# Designing a minibinder against the Agathobacter protease Prp

The target was the ribosomal processing cysteine protease Prp from Agathobacter.

Target sequence: MITVTIYQRCNNQHKEIIGYEMKGHAGYAESGFDIYCSAVSVLAITTANSLEQIAHVSIKEKESDGYLKIQITDEPNEASQILLQSMILGLKGILNDNGKKFLKVNFEEV

Starting binder sequence: SRDLIELLERILDLLEADIDEAEKDPKRLLVVLADLAAAGIIVERIKRSGGDIRPHKERIERLLDKVERLVPDFPFSDSFRYVIDFIREMLRQ

Backbone model:
């Protein structure tokens, strides 16, 4: 199971995404797991790069085997929120595929 | 707004380049999915703000057609269709 957690905060009755975390399921790999792990990883990594290169926000990144955590350390801007919502749309596409077997997306308020 | 139109143009340029790369290297196809998702959200934001997407409609449809021809039936065809359908719905409104 790959778990993506989206971290949100409330700001003047609007929710802002301030980070996300991706974890792979430790231990046992089922047939097809590597393909979906790659898809989620590409979405998460591409989003992190775009936050810096396109939205021009600073991020704190923690990465290890089967793990990625991204925190936006600047004040979020419109471009950053668009890019983060874009990652979520891509993840919904994967969940609409056979991804429900391999992917869970959670939202947490901080 | 003009910032959203400029962002769309930048994302469509990236999408077009990444489609070309994915034609040479199918492993790059998942980057195309990320680019499509970004284009979809920007189109949605432009339309919600009252902006005019019509000048970009033909370019977007052409790029969607290229992606559809490139994506194999397995494993991610439904993931691409989900995002492509989202974009096409925004263009129809």
């Amino acid at each position: 199971m790959i778990t993506v957690t989206i971290y949100q905060r409330c700001n003047n009755q609007h929710k802002e995404i301030i980070g996300y975390e991706m974890k792979g399921h430790a231990g046992y790999a089922e047939s097809g797991f590597d393909i979906y792990c790659s898809a989620v990883s590409v979405l998460a990594i591409t989003t992190a790069n775009s936050l810096e290169q396109i939205a021009h926000v600073s991020i704190k990144e923690k990465e290890s085997d089967g793990y990625l955590k991204i925190q936006i350390t600047d004040e979020p801007n419109e471009a950053s929120q668009i890019l983060l919502q874009s990652m979520i749309l891509g993840l919904k596409g994967i969940l609409n595929d056979n991804g429900k077997k391999f992917l869970k997306v959670n939202f947490e308020e901080v | 707004s003009r910032d959203l139109i400029e962002l769309l143009e930048r994302i469509l340029d990236l999408l077009e380049a990444d489609i070309d790369e994915a034609e040479k290297d199918p492993k790059r196809l998942l980057v195309v999915l990320a680019d499509l998702a970004a284009a979809g959200i920007i189109v949605e934001r432009i339309k919600r703000s009252g902006g005019d997407i019509r000048p970009h409609k033909e370019r977007i449809e052409r790029l969607l057609d290229k992606v559809e021809r490139l994506v194999p039936d397995f494993p991610f065809s439904d993931s691409f269709r989900y995002v492509i359908d989202f974009i096409r719905e925004m263009l129809r409104q």

Nothing was tested at the bench, so all the structures and effects on binding are a model's predictions.

## The second helix and its neighbours

The first candidate carried A37N, in the middle of the binder's second helix, and was predicted to bind more tightly than the starting design. Asparagine lay against target S86 and L89, just as alanine had. Its larger, polar side chain may have fitted that surface better, although contacts also rearranged along the binder's first and second helices. This candidate became the parent sequence, the one on which further changes were made.

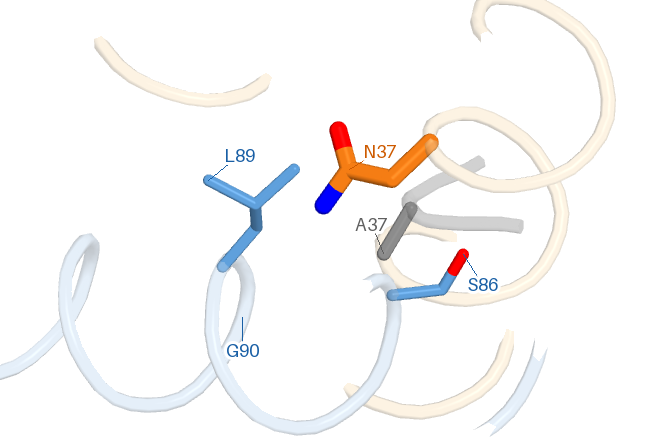
A37N beside target S86, L89 and G90, with the old side chain in gray, the new one in orange and the target's residues in blue. Throughout, dashed lines are the polar contacts of just the one model drawn; the text counts only contacts that most of the models share.

L4F/K27R/L33D scored far below the parent sequence and was dropped. Binder F4 leaned more firmly on target E78, but R27 only grazed target I35, S38 and A39, where lysine had rested on S38 and V42. Binder D33, like the leucine, just reached target G90. A carboxylate near this largely nonpolar surface could be costly, though the changes were not separated.

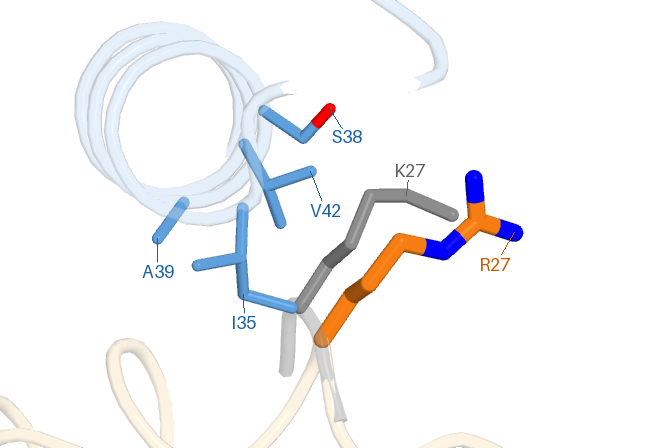
K27R with target I35, S38, A39 and V42.

With R45Y/F76M/Y82F, the binder was expected to be much weaker, and the parent sequence stayed. Binder Y45 gave up arginine's salt bridge to target E78 and made a hydrogen bond to target Q85. In the binder's loop, M76 added target I35 and A39 to the ring's former partners, while F82 in the fourth helix met target L89 and G93. The lost salt bridge may have mattered, but these contacts did not readily explain so large a fall.

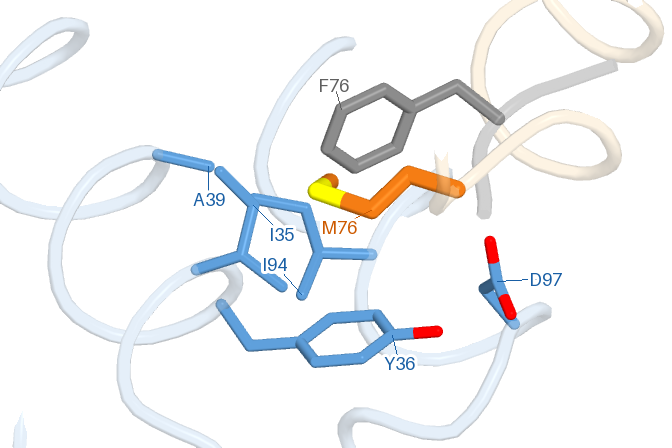
F76M among target I35, Y36, A39, I94 and D97.

The candidate I11M/I41M/F76D was far less likely to bind, by the model, and was set aside. The binder shifted, with M11 settling against target I54 and M41 trading target I82 for Q85 and S86. Binder D76 lost the ring's contacts with target Y36 and I94 and brought a negative charge close to target D97. Replacing hydrophobic contact with repulsion was a plausible cause, though it was not isolated.

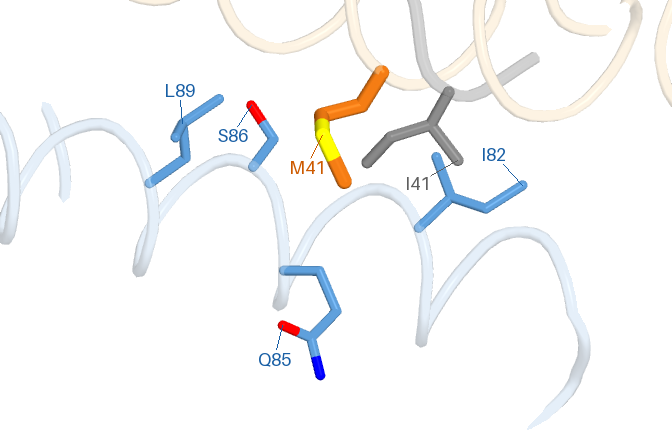
I41M with target I82, Q85, S86 and L89.

L33Y, in the second helix, scored above the parent sequence. Leucine had only brushed target G90, whereas tyrosine lay against target L43, G90 and I94 and hydrogen-bonded to the G90 backbone. A glycine leaves a hollow on a helix surface that a ring can occupy. The whole binder also moved, bringing its L4, L7 and L30 onto target E78, I82 and I35 respectively, so the gain need not have been local. L33Y was carried forward with A37N.

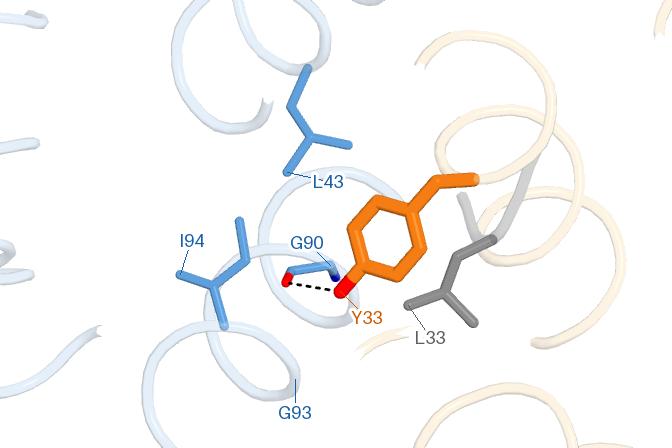
L33Y beside target L43, G90, G93 and I94.

## The hydrophobic contacts of the second helix and loop

I41A was predicted to bind more weakly and was not kept. The binder's isoleucine had spanned target I82, Q85, S86 and L89, and alanine reached only S86. New hydrogen bonds from the binder's backbone to that serine, and a salt bridge from binder R45 to target E78, apparently did not make up for the lost nonpolar cover.

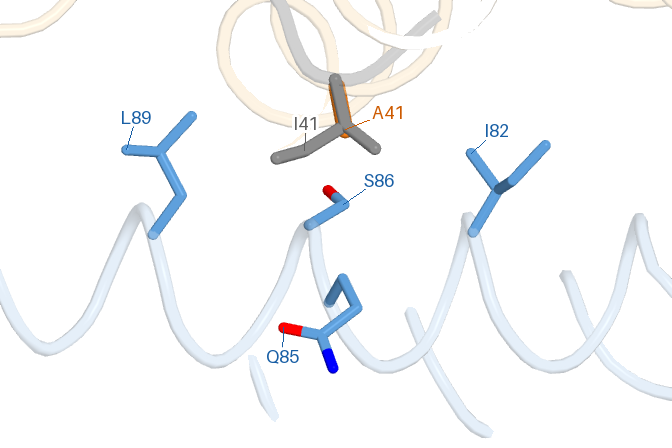
I41A opposite target I82, Q85, S86 and L89.

Adding a hydroxyl to the loop's ring, F76Y, gave a candidate that scored far below the parent sequence. Tyrosine stayed against target I35, Y36 and A39 but lost I94, and binder Y82 came away from target K92 and N96. The site may have had no good place for a polar tip, forcing the loop and neighbouring helix to adjust. Phenylalanine was retained.

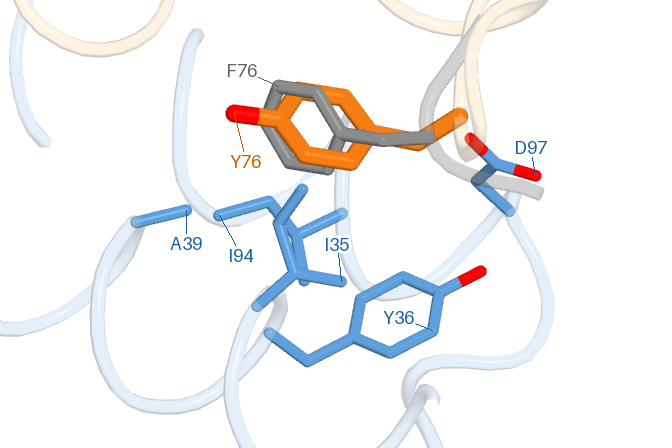
F76Y with target I35, Y36, A39, I94 and D97.

R45Y/F76M/Y82F was then made on the parent sequence containing Y33, and the model found it about as likely to bind. Binder M76 and F82 kept the target partners of the residues they replaced, and Y45 touched target E78 and I82. Here binder R45 had no salt bridge to lose, which might be why the same changes had been so much more costly before L33Y. They were not adopted.

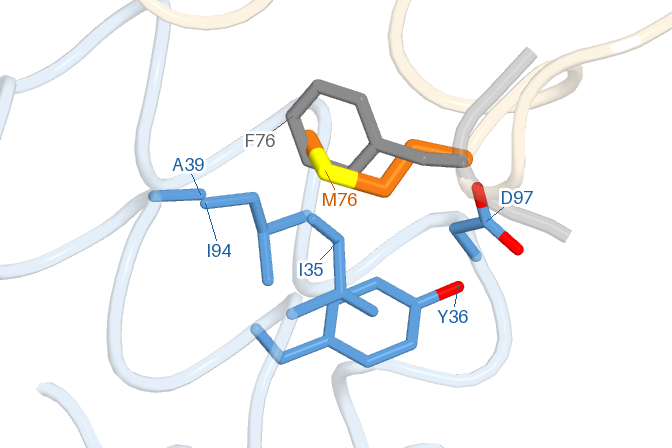
F76M beside target I35, Y36, A39, I94 and D97.

L30V was expected to make a much weaker binder, and the leucine stayed. It had covered target I35, S38, A39 and V42, whereas valine sat against target A39 and I94. Binder Y33 also lost target L43 and its hydrogen bond to the target G90 backbone. The shorter, beta-branched side chain probably could not reach along the target helix in the same way, unsettling the contacts around it.

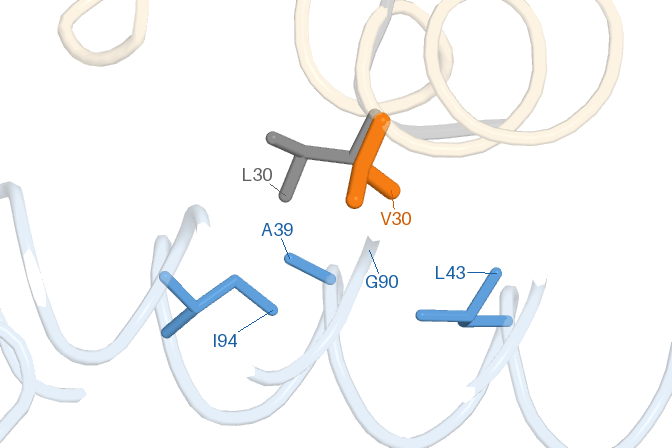
L30V, with the old binder laid onto the new pose, near target A39, L43, G90 and I94.

Y33V left predicted binding about where it was, and the parent sequence was unchanged. Valine only skimmed target G90, giving up the hydrogen bond and the contacts with target L43 and I94. Meanwhile binder K27, R28 and L30 picked up target S38, V42 and V40 respectively, which may have compensated. Tyrosine's contacts were therefore dispensable in the model, and could not alone explain its advantage over leucine.

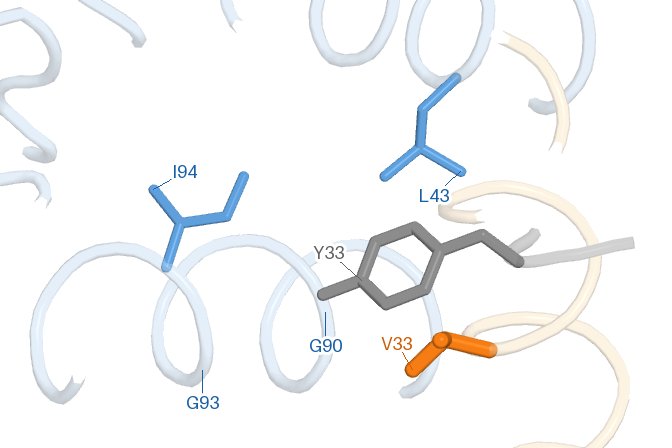
Y33V with target L43, G90, G93 and I94.

## The acidic edge at the fourth helix

The charge reversal D78R scored below the parent sequence and was discarded. Binder D78 had sat against target D97, like charge beside like charge. Arginine kept the contact and removed the apparent repulsion, but formed no salt bridge. The contacts did not explain the decline; one possibility is that aspartate better suited the start of the binder's fourth helix, where negative charge is generally stabilizing.

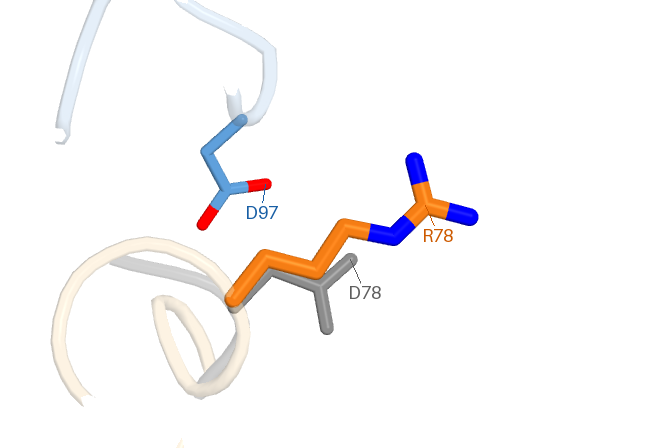
D78R next to target D97.

## Along the target helix from I82 to L89

L14I/A38M/A39V made the candidate more likely to bind, by the model. Binder A38 had scarcely reached target S86, while methionine lay against both L83 and S86. Binder I14 remained at the fringe of target I54, and V39 had no consistent partner on the target. Binder A34 also gained target T46, and binder N37 gained a backbone hydrogen bond to target S86. Better filling by M38 was the simplest reading, but no candidate isolated it. All three changes entered the parent sequence.

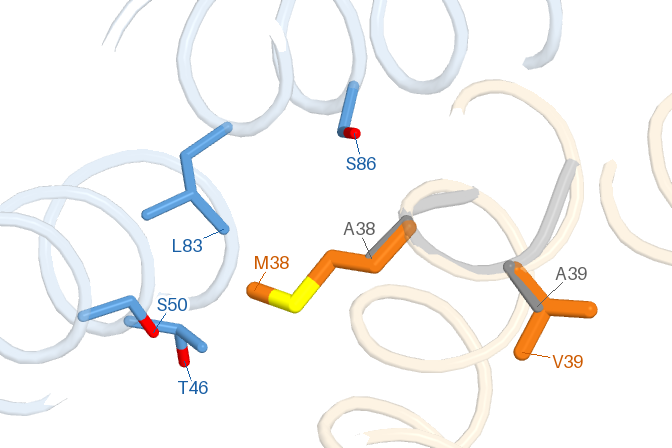
A38M and A39V with target T46, S50, L83 and S86.

I42V scored about level with the new parent sequence and was not taken up. The shorter side chain nearly lost touch with target I82, while binder L7 gained target A79. Isoleucine's extra carbon seemed to contribute little, perhaps because binder L7, I41 and R45 also surrounded target I82.

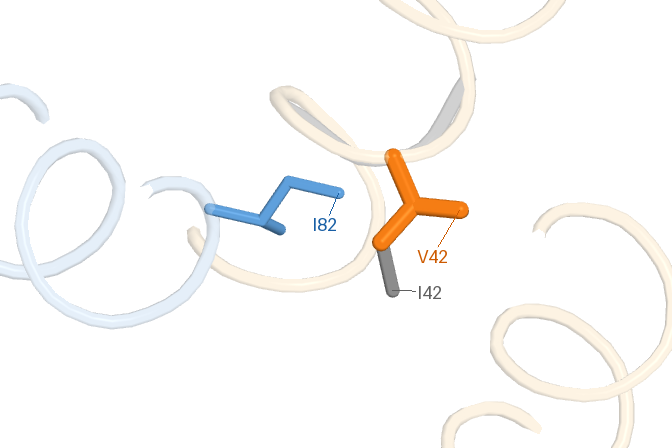
I42V beside target I82.

For L7E/I41W/Y82F, the prediction was far weaker binding, and the candidate was dropped. The model could not place the binder reliably, so there were no new contacts to interpret. Binder L7 and I41 had both rested on target I82, and a charge at the first position or a bulky indole at the second could have disrupted that patch. Y82F was a less likely cause, having been tolerated in an earlier combination.

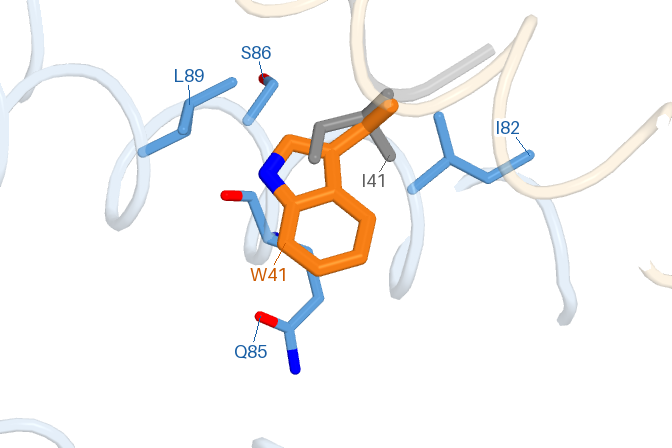
I41W with target I82, Q85, S86 and L89.

## The loop and the surrounding helices

F74R was expected to bind neither more tightly nor more weakly, and was left out. Neither side chain at this position in the binder's loop made a lasting contact with the target, which probably explains why such a large change in chemistry mattered so little.

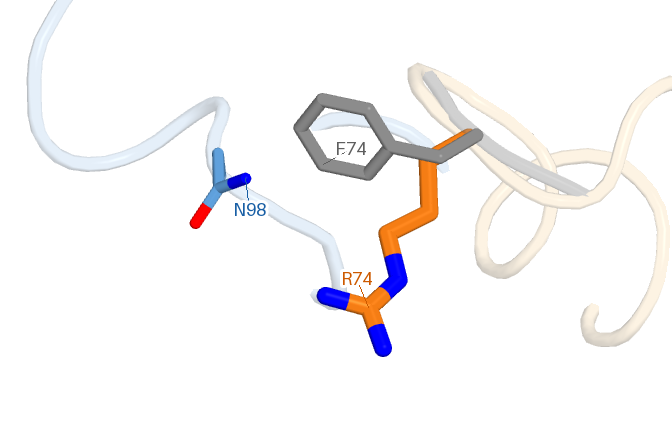
F74R shown with target N98.

On its own, F76M scored about the same as the parent sequence, which was retained. Methionine held target I35, Y36 and A39, although the contact with target I94 and the backbone hydrogen bond to target Y36 disappeared. A flexible nonpolar chain could apparently stand in for the ring. Tyrosine had also lost I94, so its poor showing more likely reflected polarity or shape than that loss alone.

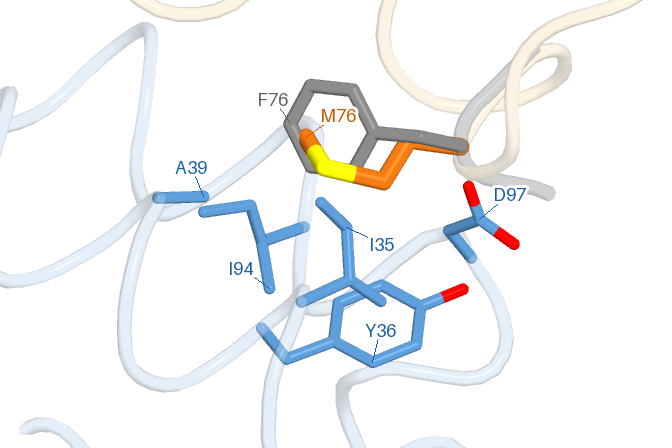
F76M and the target residues I35, Y36, A39, I94 and D97.

The model rated D20E/I41A/F76M about as likely to bind as the parent sequence, and it was not carried forward. Binder E20 had no stable target contact, M76 behaved as it had alone, and A41 again reached only target S86. I41A had been unfavorable earlier, so binder M38, a helical turn away, may now have reduced the need for isoleucine. The salt bridge from binder R45 to target E78 returned, but it had also accompanied the earlier decline.

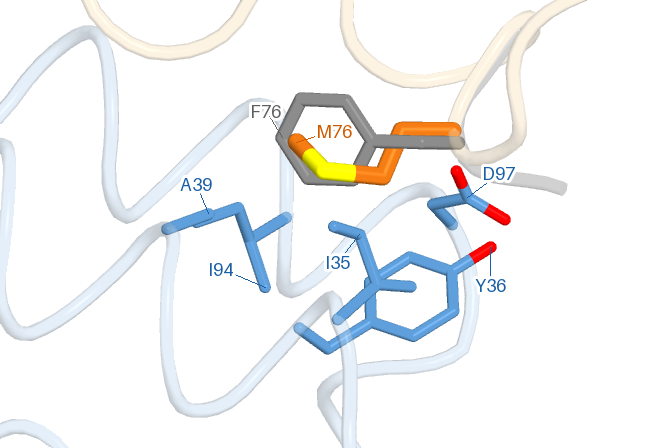
F76M near target I35, Y36, A39, I94 and D97.

V31N/I41A/Y82F produced no appreciable change in predicted binding, and the parent sequence stood. Binder N31 made only glancing contact with target V42 and T46. Binder F82 kept target K92, G93 and N96, suggesting that the ring mattered more than its hydroxyl. Binder A41 was again limited to target S86, which also gained a hydrogen bond from the backbone of binder M38.

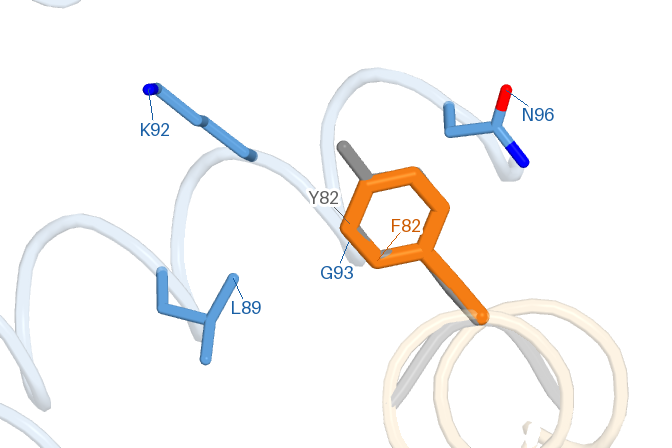
Y82F with target L89, K92, G93 and N96.

## The whole interface

The best design combined L14I/L33Y/A37N/A38M/A39V and was predicted to bind far more tightly than the starting design, with a confidently modelled interface.

Final binder sequence: SRDLIELLERILDILEADIDEAEKDPKRLLVVYADLNMVGIIVERIKRSGGDIRPHKERIERLLDKVERLVPDFPFSDSFRYVIDFIREMLRQ

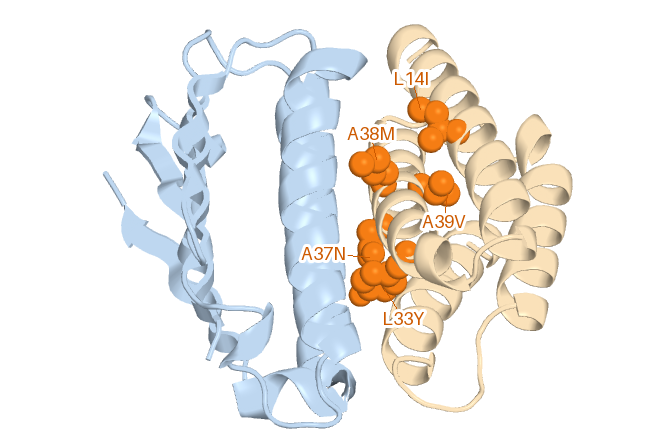
The final complex, with the target in pale blue, the binder in pale orange and the side chains that differ from the start as orange spheres.

The predictions favored a binder whose second helix carried the interface with mostly uncharged side chains. They preferred leucine to valine at binder position 30, against target I35, S38, A39 and V42, and asparagine to alanine at 37, where the final model showed hydrogen bonds to target S86 and G90. At binder position 33, tyrosine beat leucine, although valine did about as well as tyrosine. Methionine at 38, reaching target L83 and S86, was favored in company with binder I14 and V39. Isoleucine at 41 mattered before those changes, while alanine was tolerated in combinations afterwards.

Around this core, the predictions favored phenylalanine at binder position 76, against target I35, Y36 and A39, and accepted methionine there once Y33 was present. An aromatic ring at binder position 82 covered target K92, G93 and N96, and aspartate at 78 did better than arginine despite the nearby target D97. Binder positions 42 and 74 tolerated the changes tried. The clearest things to avoid were valine at 30 and tyrosine at 76. Acidic residues at binder positions 7, 33 and 76 and tryptophan at 41 were also suspect, though each appeared only alongside other changes.